# Fitting a minibinder to CysO

A valine in the C-terminal tail of CysO, a bacterial sulfur carrier protein, meets side chains from two helices of a 92-residue minibinder. The site around it mixes nonpolar patches with arginines.

The CysO target: MNVTVSIPTILRPHTGGQKRVSASGDTLGAVISDLEANYSGISERLVDNGKLHRFVNIYVNDEDVRFSGGLDTEIADGDSVTILPAVAGG

The starting binder: SNGESADELTDRLLRKVERIAKKLQDLLARIKDPKTKRRLERRLGKIIDEGLDPDAEVNIEEAIASALSDVDEELREVVYEIMPEVFEELSQ

The predicted pose of the binder on its target:
Amino acid sequence: MNVTVSIPTILRPHTGGQKRVSASGDTLGAVISDLEANYSGISERLVDNGKLHRFVNIYVNDEDVRFSGGLDTEIADGDSVTILPAVAGG
Amino acid sequence: SNGESADELTDRLLRKVERIAKKLQDLLARIKDPKTKRRLERRLGKIIDEGLDPDAEVNIEEAIASALSDVDEELREVVYEIMPEVFEELSQ
């Protein structure tokens, strides 16, 4: 599955300043692994001990993934993934 | 910046976000309606992210007004009381 990922300002040092990048995967976790293959160091900012990192919130097609399975959230072709800083601390 | 790795830059930005989140903590903890809390968390997260972006052409004050358009006046006033401290942190 091919998706567009919107990269927050806090993570743009890892993408060379790119605000939107392409990635692939059948689940959010697989998409994050694919991001890591192209942008070294980004996965540890998104995943901590097998769970989404406390500093970020992630949305798939505007839906908060905390309510769709977290890293196991299923990804469809053409989905939009948005990563934002977590202001509530989780 | 000179000699600073991607990790060091991200760490510096994350520390700034963490300080901002601490300023917002008491406000967000008082929101009883989970739907309202999640909606505001997303909107404030977006505003803060845009405030960190030196190239963003976003009027932050207008973005805050829009984000608060469907919350009660008491909550809106508390957000506006806190936001100058948030803006000061973003400017550093």

All structures and outcomes here are computed, not measured, and reflect a model's assessment of the interface.

That valine is the target's V87. Mutated residues always belong to the binder, and the partners they touch belong to the target. Each trial modifies the current lead, initially the starting design, and its mutations carry forward only if it ranks better.

## A21→K, D49→L

What happens when A21, against the target's V87, becomes lysine, and D49, hydrogen-bonded to T9, becomes leucine?

The design ranks far worse. The model cannot place it reliably, so its contacts are unknown. Leucine's inability to form side-chain hydrogen bonds may matter, as may the added lysine.

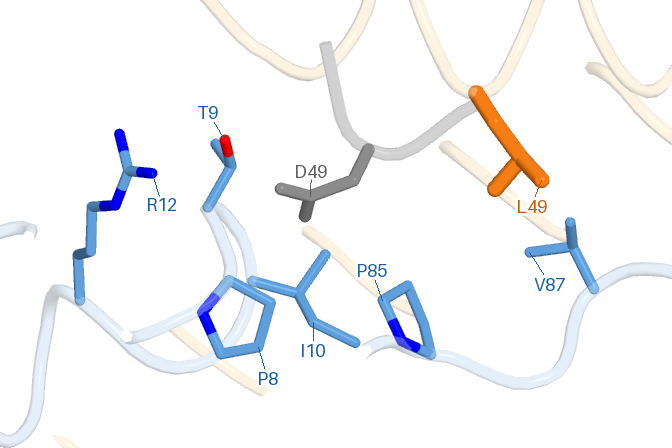
D49→L near target P8, T9 and P85, with the old side chain gray, the new one orange and target residues blue. Here and below, any dashes link polar atoms that lie close in one sampled model; some don't hold up in repeat predictions, and the text doesn't count them.

## L13→F, L28→A, R42→K, L44→I

Binder L13 touches target I10, L28 meets V87 and A88, R42 meets Y59 and D62, and L44 grazes V87. How do these replacements fare?

The predicted effect is negative. F13 adds T9 and P13, and K42 forms a salt bridge with D62, but A28 loses steady contact. Uncovering the target's tail may outweigh the gains.

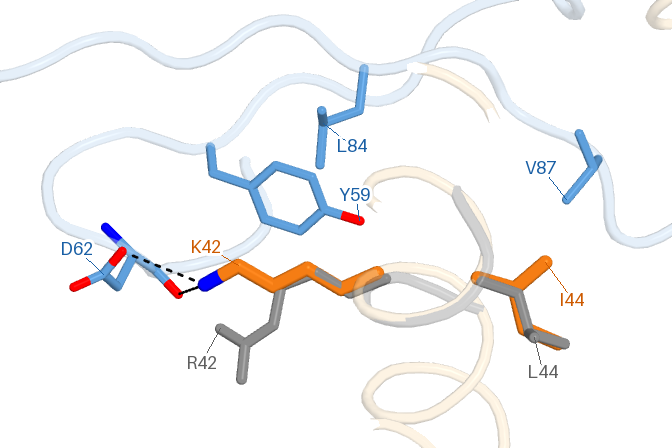
R42→K and L44→I with target Y59, D62, L84 and V87.

## A6→L, L14→Y, E41→Q, L52→V

What follows from changing A6 beside target P13 and H14, L14 on F55, L52 on T9, and E41, which pairs with R66?

This variant ranks far worse. L6 and V52 keep their partners and Y14 gains several, while Q41 trades the salt bridge for a hydrogen bond to V87's backbone. The lost charge pair or tyrosine's bulk could be responsible.

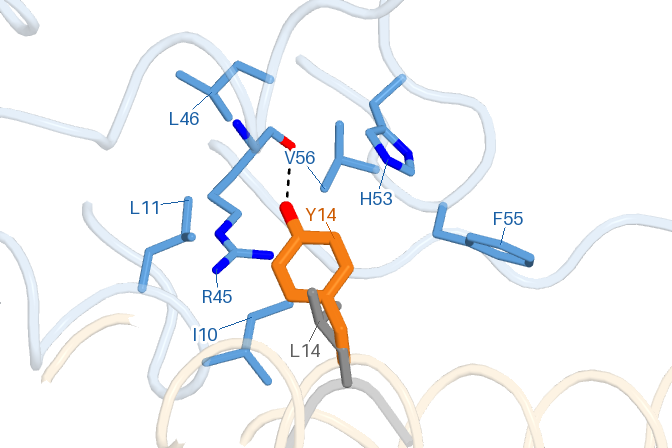
L14→Y among target I10, L11, R45, F55 and V56.

## L14→Y, R38→K, R42→M, D53→E

Binder L14 rests on target F55, R38 on F67 and R42 on Y59, while D53 pairs with R12 and K19. What if all four change?

The result ranks worse. The aromatic partners remain, but M42 lacks arginine's hydrogen bond to D62's backbone, and E53 loses K19 while bonding to T9. These polar losses may contribute, though no mutation is isolated.

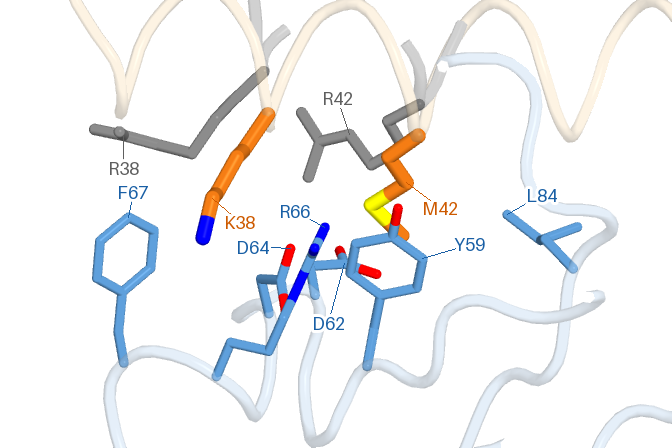
R42→M and R38→K beside target Y59, D62, R66 and F67.

## L13→F, D53→G

What comes of enlarging L13, on target I10, while removing D53's salt bridges to R12 and K19?

The ranking hardly moves. F13 spreads across T9, I10 and P13, and G53 only brushes T9. Either those bridges matter little or the added packing offsets their loss.

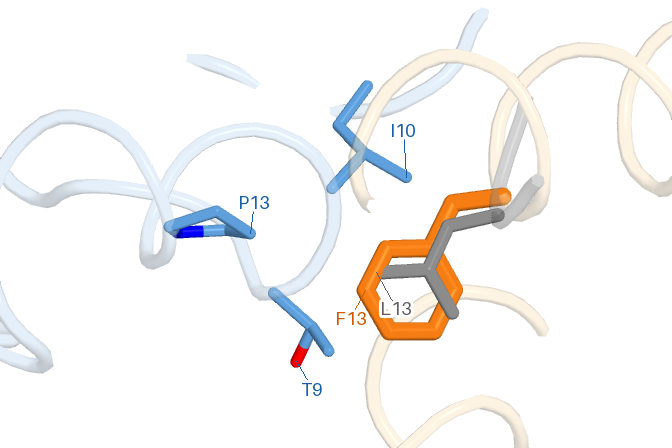
L13→F with target T9, I10 and P13.

## L14→H, D49→K

How does the binder respond to histidine in place of L14, on target F55, and lysine in place of D49, bonded to T9?

The predicted effect is strongly negative, and no dependable binding arrangement emerges. Reversing the charge at position 49 plausibly disrupts the bonds to T9, although histidine could also suit F55 poorly.

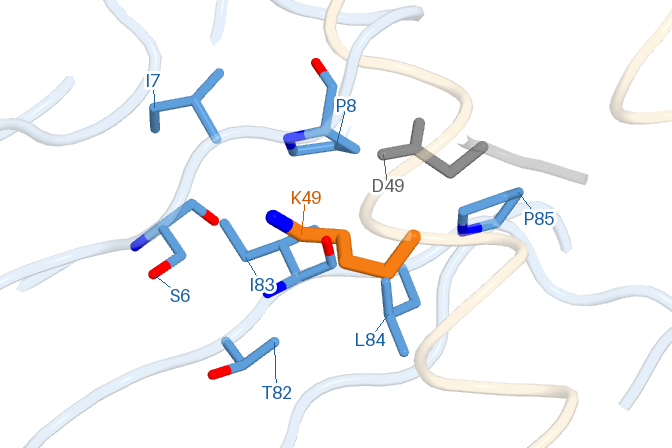
D49→K laid onto the earlier design's pose, near target P8, L84 and P85.

## D11→E, R38→W

Binder D11 pairs with target R45, and R38 lies against F67. Do a longer acid and an aromatic ring make a difference?

The design ranks about the same. E11 keeps the salt bridge and W38 still meets F67, suggesting that each can do its predecessor's job.

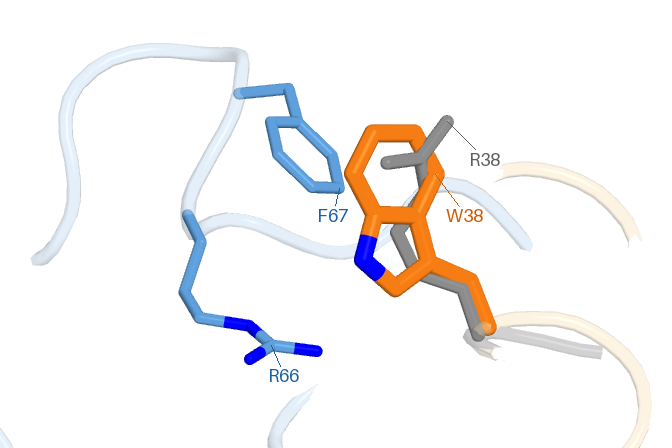
R38→W beside target R66 and F67.

## D7→R, D11→L, L13→W, R42→E

What if D7 and D11, both paired with target R45, change along with L13 on I10 and R42 on Y59 and D62?

The variant ranks far worse. R7 pairs with E44 and W13 broadens its packing, but the bridges to R45 vanish and E42 loses the bond to D62. Facing R45 with a positive charge instead of acids is a likely cost.

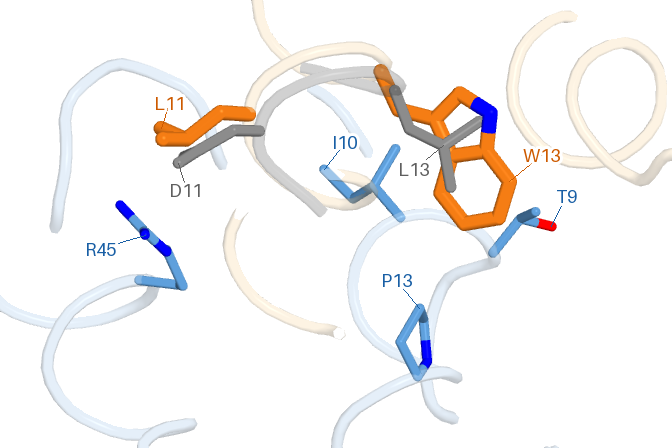
L13→W and D11→L with target T9, I10, P13 and R45.

## L13→F, A21→L

How do larger nonpolar residues fare at L13, on target I10, and A21, on V87?

The predicted effect is large and negative. L21 still touches V87, but binder I48 no longer does. Since F13 appears in an earlier neutral trial, leucine is the likelier cause, perhaps because its branched shape fits poorly beside the tail.

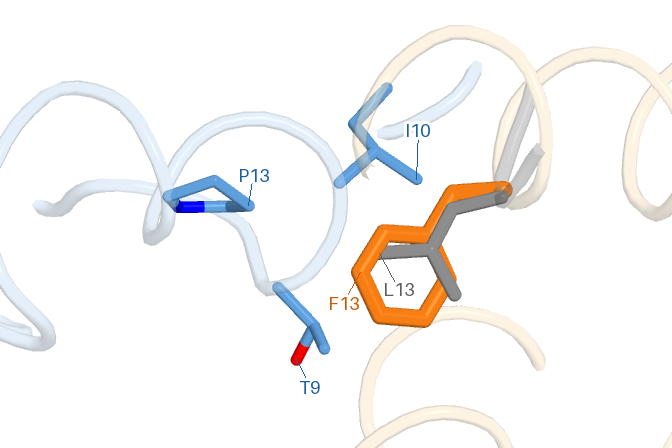
L13→F against target T9, I10 and P13.

## L14→I, L28→V, L44→I, L52→V

Binder L14 meets target F55, L28 and L44 lie by V87, and L52 meets T9. What does swapping them for close relatives do?

The design ranks far worse. I14 and V52 keep their partners and I44 closes on V87, but V28 scarcely reaches it, and binder L24 and I48 lose it. Branching next to the backbone may disturb the helices and their fit around the tail.

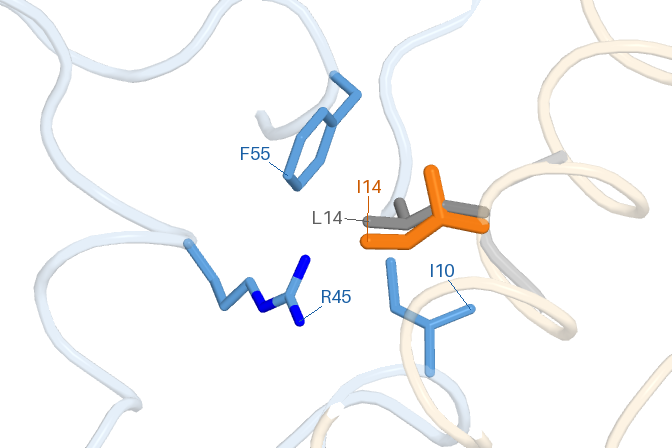
L14→I among target I10, R45 and F55.

## T10→I, L13→Y

Binder T10 hydrogen-bonds to target H14 and the backbone of target I10, a residue L13 also touches. What happens when both are replaced?

The predicted effect is neutral. The new isoleucine lies against P13, H14 and R45, and Y13 adds T9. Packing seems able to stand in for threonine's hydrogen bonds.

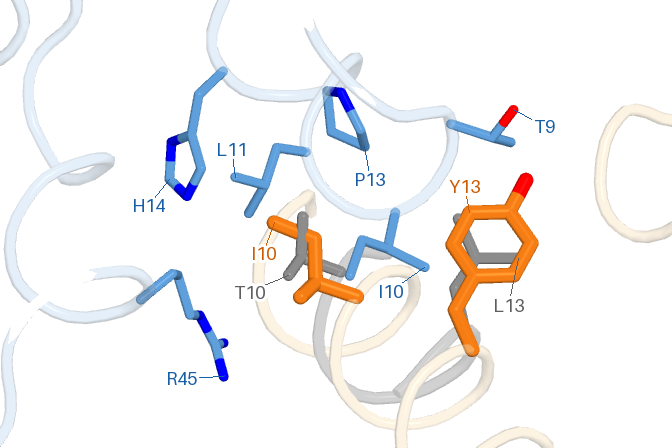
T10→I and L13→Y near target T9, I10, P13, H14 and R45.

## R42→V, G45→F

What about shortening R42, on target Y59 and D62, and adding a ring at G45, which skims P85 and V87?

This pair ranks far worse. V42 keeps only Y59, and F45 meets V87 while binder L24 and L28 lose the tail. The ring may act as a wedge where glycine leaves room.

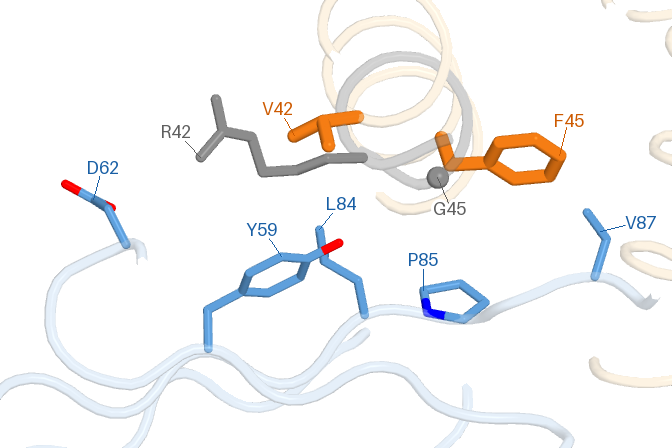
R42→V and G45→F with target Y59, D62, P85 and V87.

## K46→W, D49→I

What happens if K46, on target L84, and D49, bonded to T9, both turn hydrophobic?

The predicted effect is sharply negative, with no trustworthy placement of the binder. Every trial removing D49 so far ends this way, which points to its hydrogen bonds, although it never changes alone.

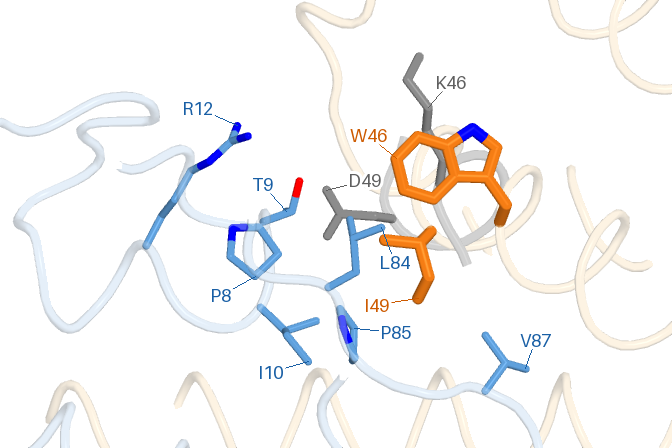
D49→I and K46→W near target P8, T9, L84 and P85.

## L14→M, I48→F

How do methionine at L14, on target F55, and phenylalanine at I48, on V87, compare with the current lead?

They rank worse. Both keep their partners and M14 adds target I10, while binder L24 loses V87. The contacts offer no clear explanation.

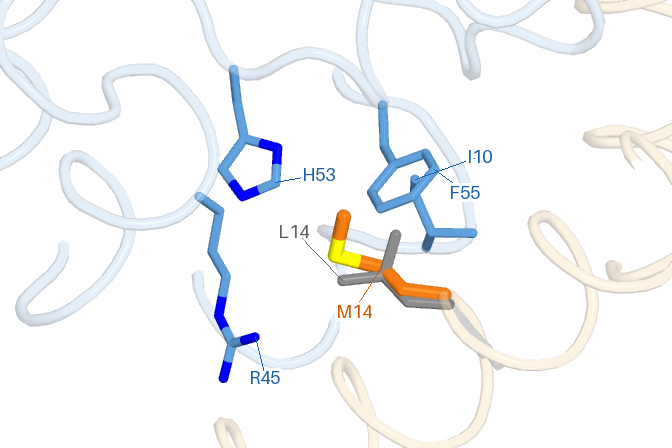
L14→M among target I10, R45, H53 and F55.

## T10→Y, V17→I

What results from enlarging T10, hydrogen-bonded to target I10 and H14, and V17, which touches P85?

The design ranks better and becomes the current lead, carrying both mutations forward. Y10 lies against target I10, L11 and R45, and I17 reaches I10 as well as P85. Fuller nonpolar packing probably outweighs the lost hydrogen bonds and binder A6's lost contacts, though neither mutation can claim sole credit.

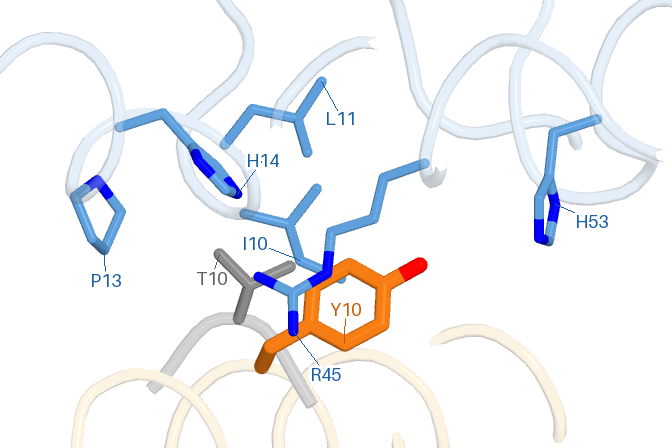
T10→Y among target I10, L11, H14 and R45.

## L14→Y, E41→F, R42→H, D49→W

In the current lead, L14 touches target I10 and F55, E41 pairs with R66, R42 meets Y59 and D62, and D49 engages T9 and R12. What if rings replace them all?

The variant ranks far worse, and its position on the target is uncertain. That fits a need for D49, though the other mutations could contribute.

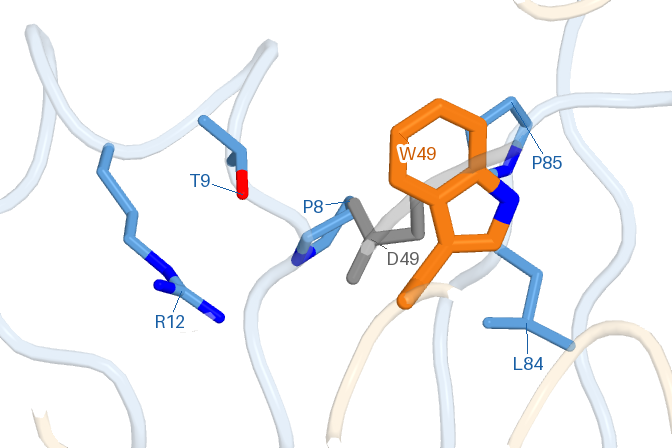
D49→W near target P8, T9, R12 and P85.

## I17→Q, A21→V, R42→W, K46→W

What follows from changing I17 on target I10 and P85, A21 on V87, R42 on Y59 and D62, and K46 on L84?

The predicted effect is negative. Both tryptophans add contacts, but Q17 trades target I10 for a bond to F55's backbone, and V21 only grazes the tail. A poorer fit along the first helix may be the cost.

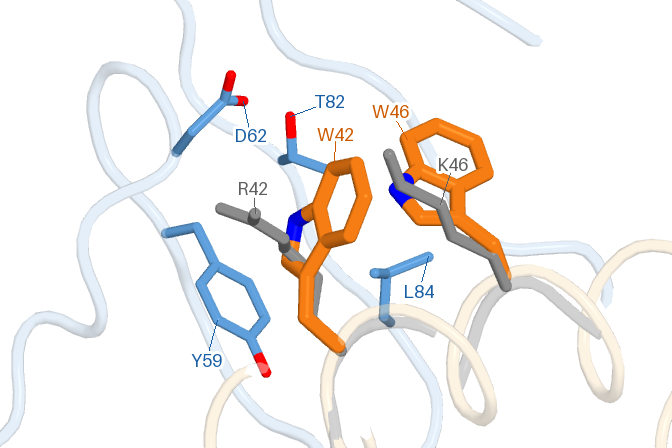
R42→W and K46→W beside target Y59, D62, T82 and L84.

## E18→D, A21→Q, R42→M, K46→Q

Binder E18 touches target F55, A21 meets V87, R42 meets Y59 and D62, and K46 meets L84. How does this combination fare?

It ranks better, so all four mutations enter the current lead. Q21 hydrogen-bonds to R54 and the backbones of R54 and A86, while touching F55, V87 and A88. D18 pairs with R54, M42 adds L84, and Q46 keeps it. Glutamine's slender chain and polar tip may suit this spot better than leucine does, but its contribution is not isolated.

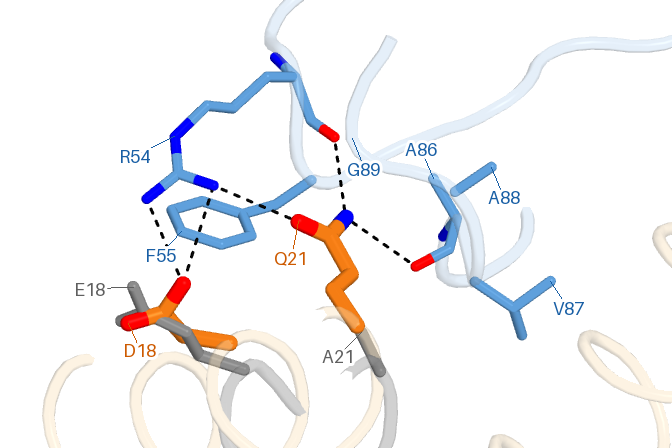
A21→Q and E18→D with target R54, F55, A86, V87 and A88.

## D7→E, E41→I

Binder D7 pairs with target R45, and E41 pairs with R66 while lying near the like-charged D64. What if the first lengthens and the second turns nonpolar?

The design ranks worse. E7 keeps its bridge, whereas I41 touches V87 and A88 but loses R66. That salt bridge seems worth more than the added packing.

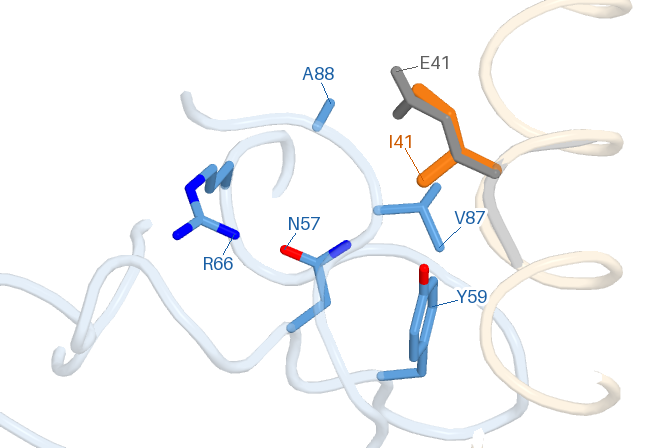
E41→I near target R66, V87 and A88.

## What CysO wants from a binder

The best design carries T10→Y, V17→I, E18→D, A21→Q, R42→M and K46→Q. It ranks far better than the start, and its interface is confidently predicted.

Its sequence: SNGESADELYDRLLRKIDRIQKKLQDLLARIKDPKTKRRLEMRLGQIIDEGLDPDAEVNIEEAIASALSDVDEELREVVYEIMPEVFEELSQ

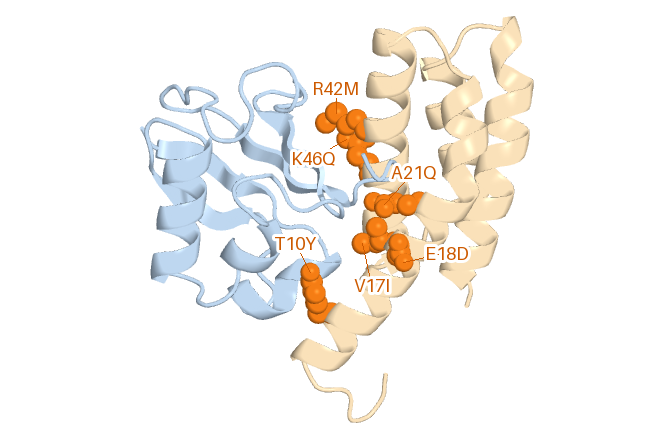
The final complex, with the target pale blue, the binder pale orange and side chains that differ from the start as orange spheres.

The predictions most consistently favor keeping aspartate at binder position 49, where it hydrogen-bonds to target T9 and pairs with R12. On the first helix, they favor aromatic Y10 and aliphatic L14 and I17 over the target's I10, F55 and P85, with a long polar residue, Q21, linking target R54 to the tail. Acids at binder positions 7, 18 and 41 complement target R45, R54 and R66. Binder L28 and L44 cover V87, flexible M42 spans Y59 and L84, and I48 rests on P85. Binder positions 13, 38 and 53 appear more tolerant.

The predictions disfavor replacing D49, stripping the acids that face R45 or R66, putting branched nonpolar residues at 21, adding a ring at 45, or shortening L28. Every trial that replaces L14 also ranks lower. Because the mutations come in groups, each preference remains an inference about predicted binding.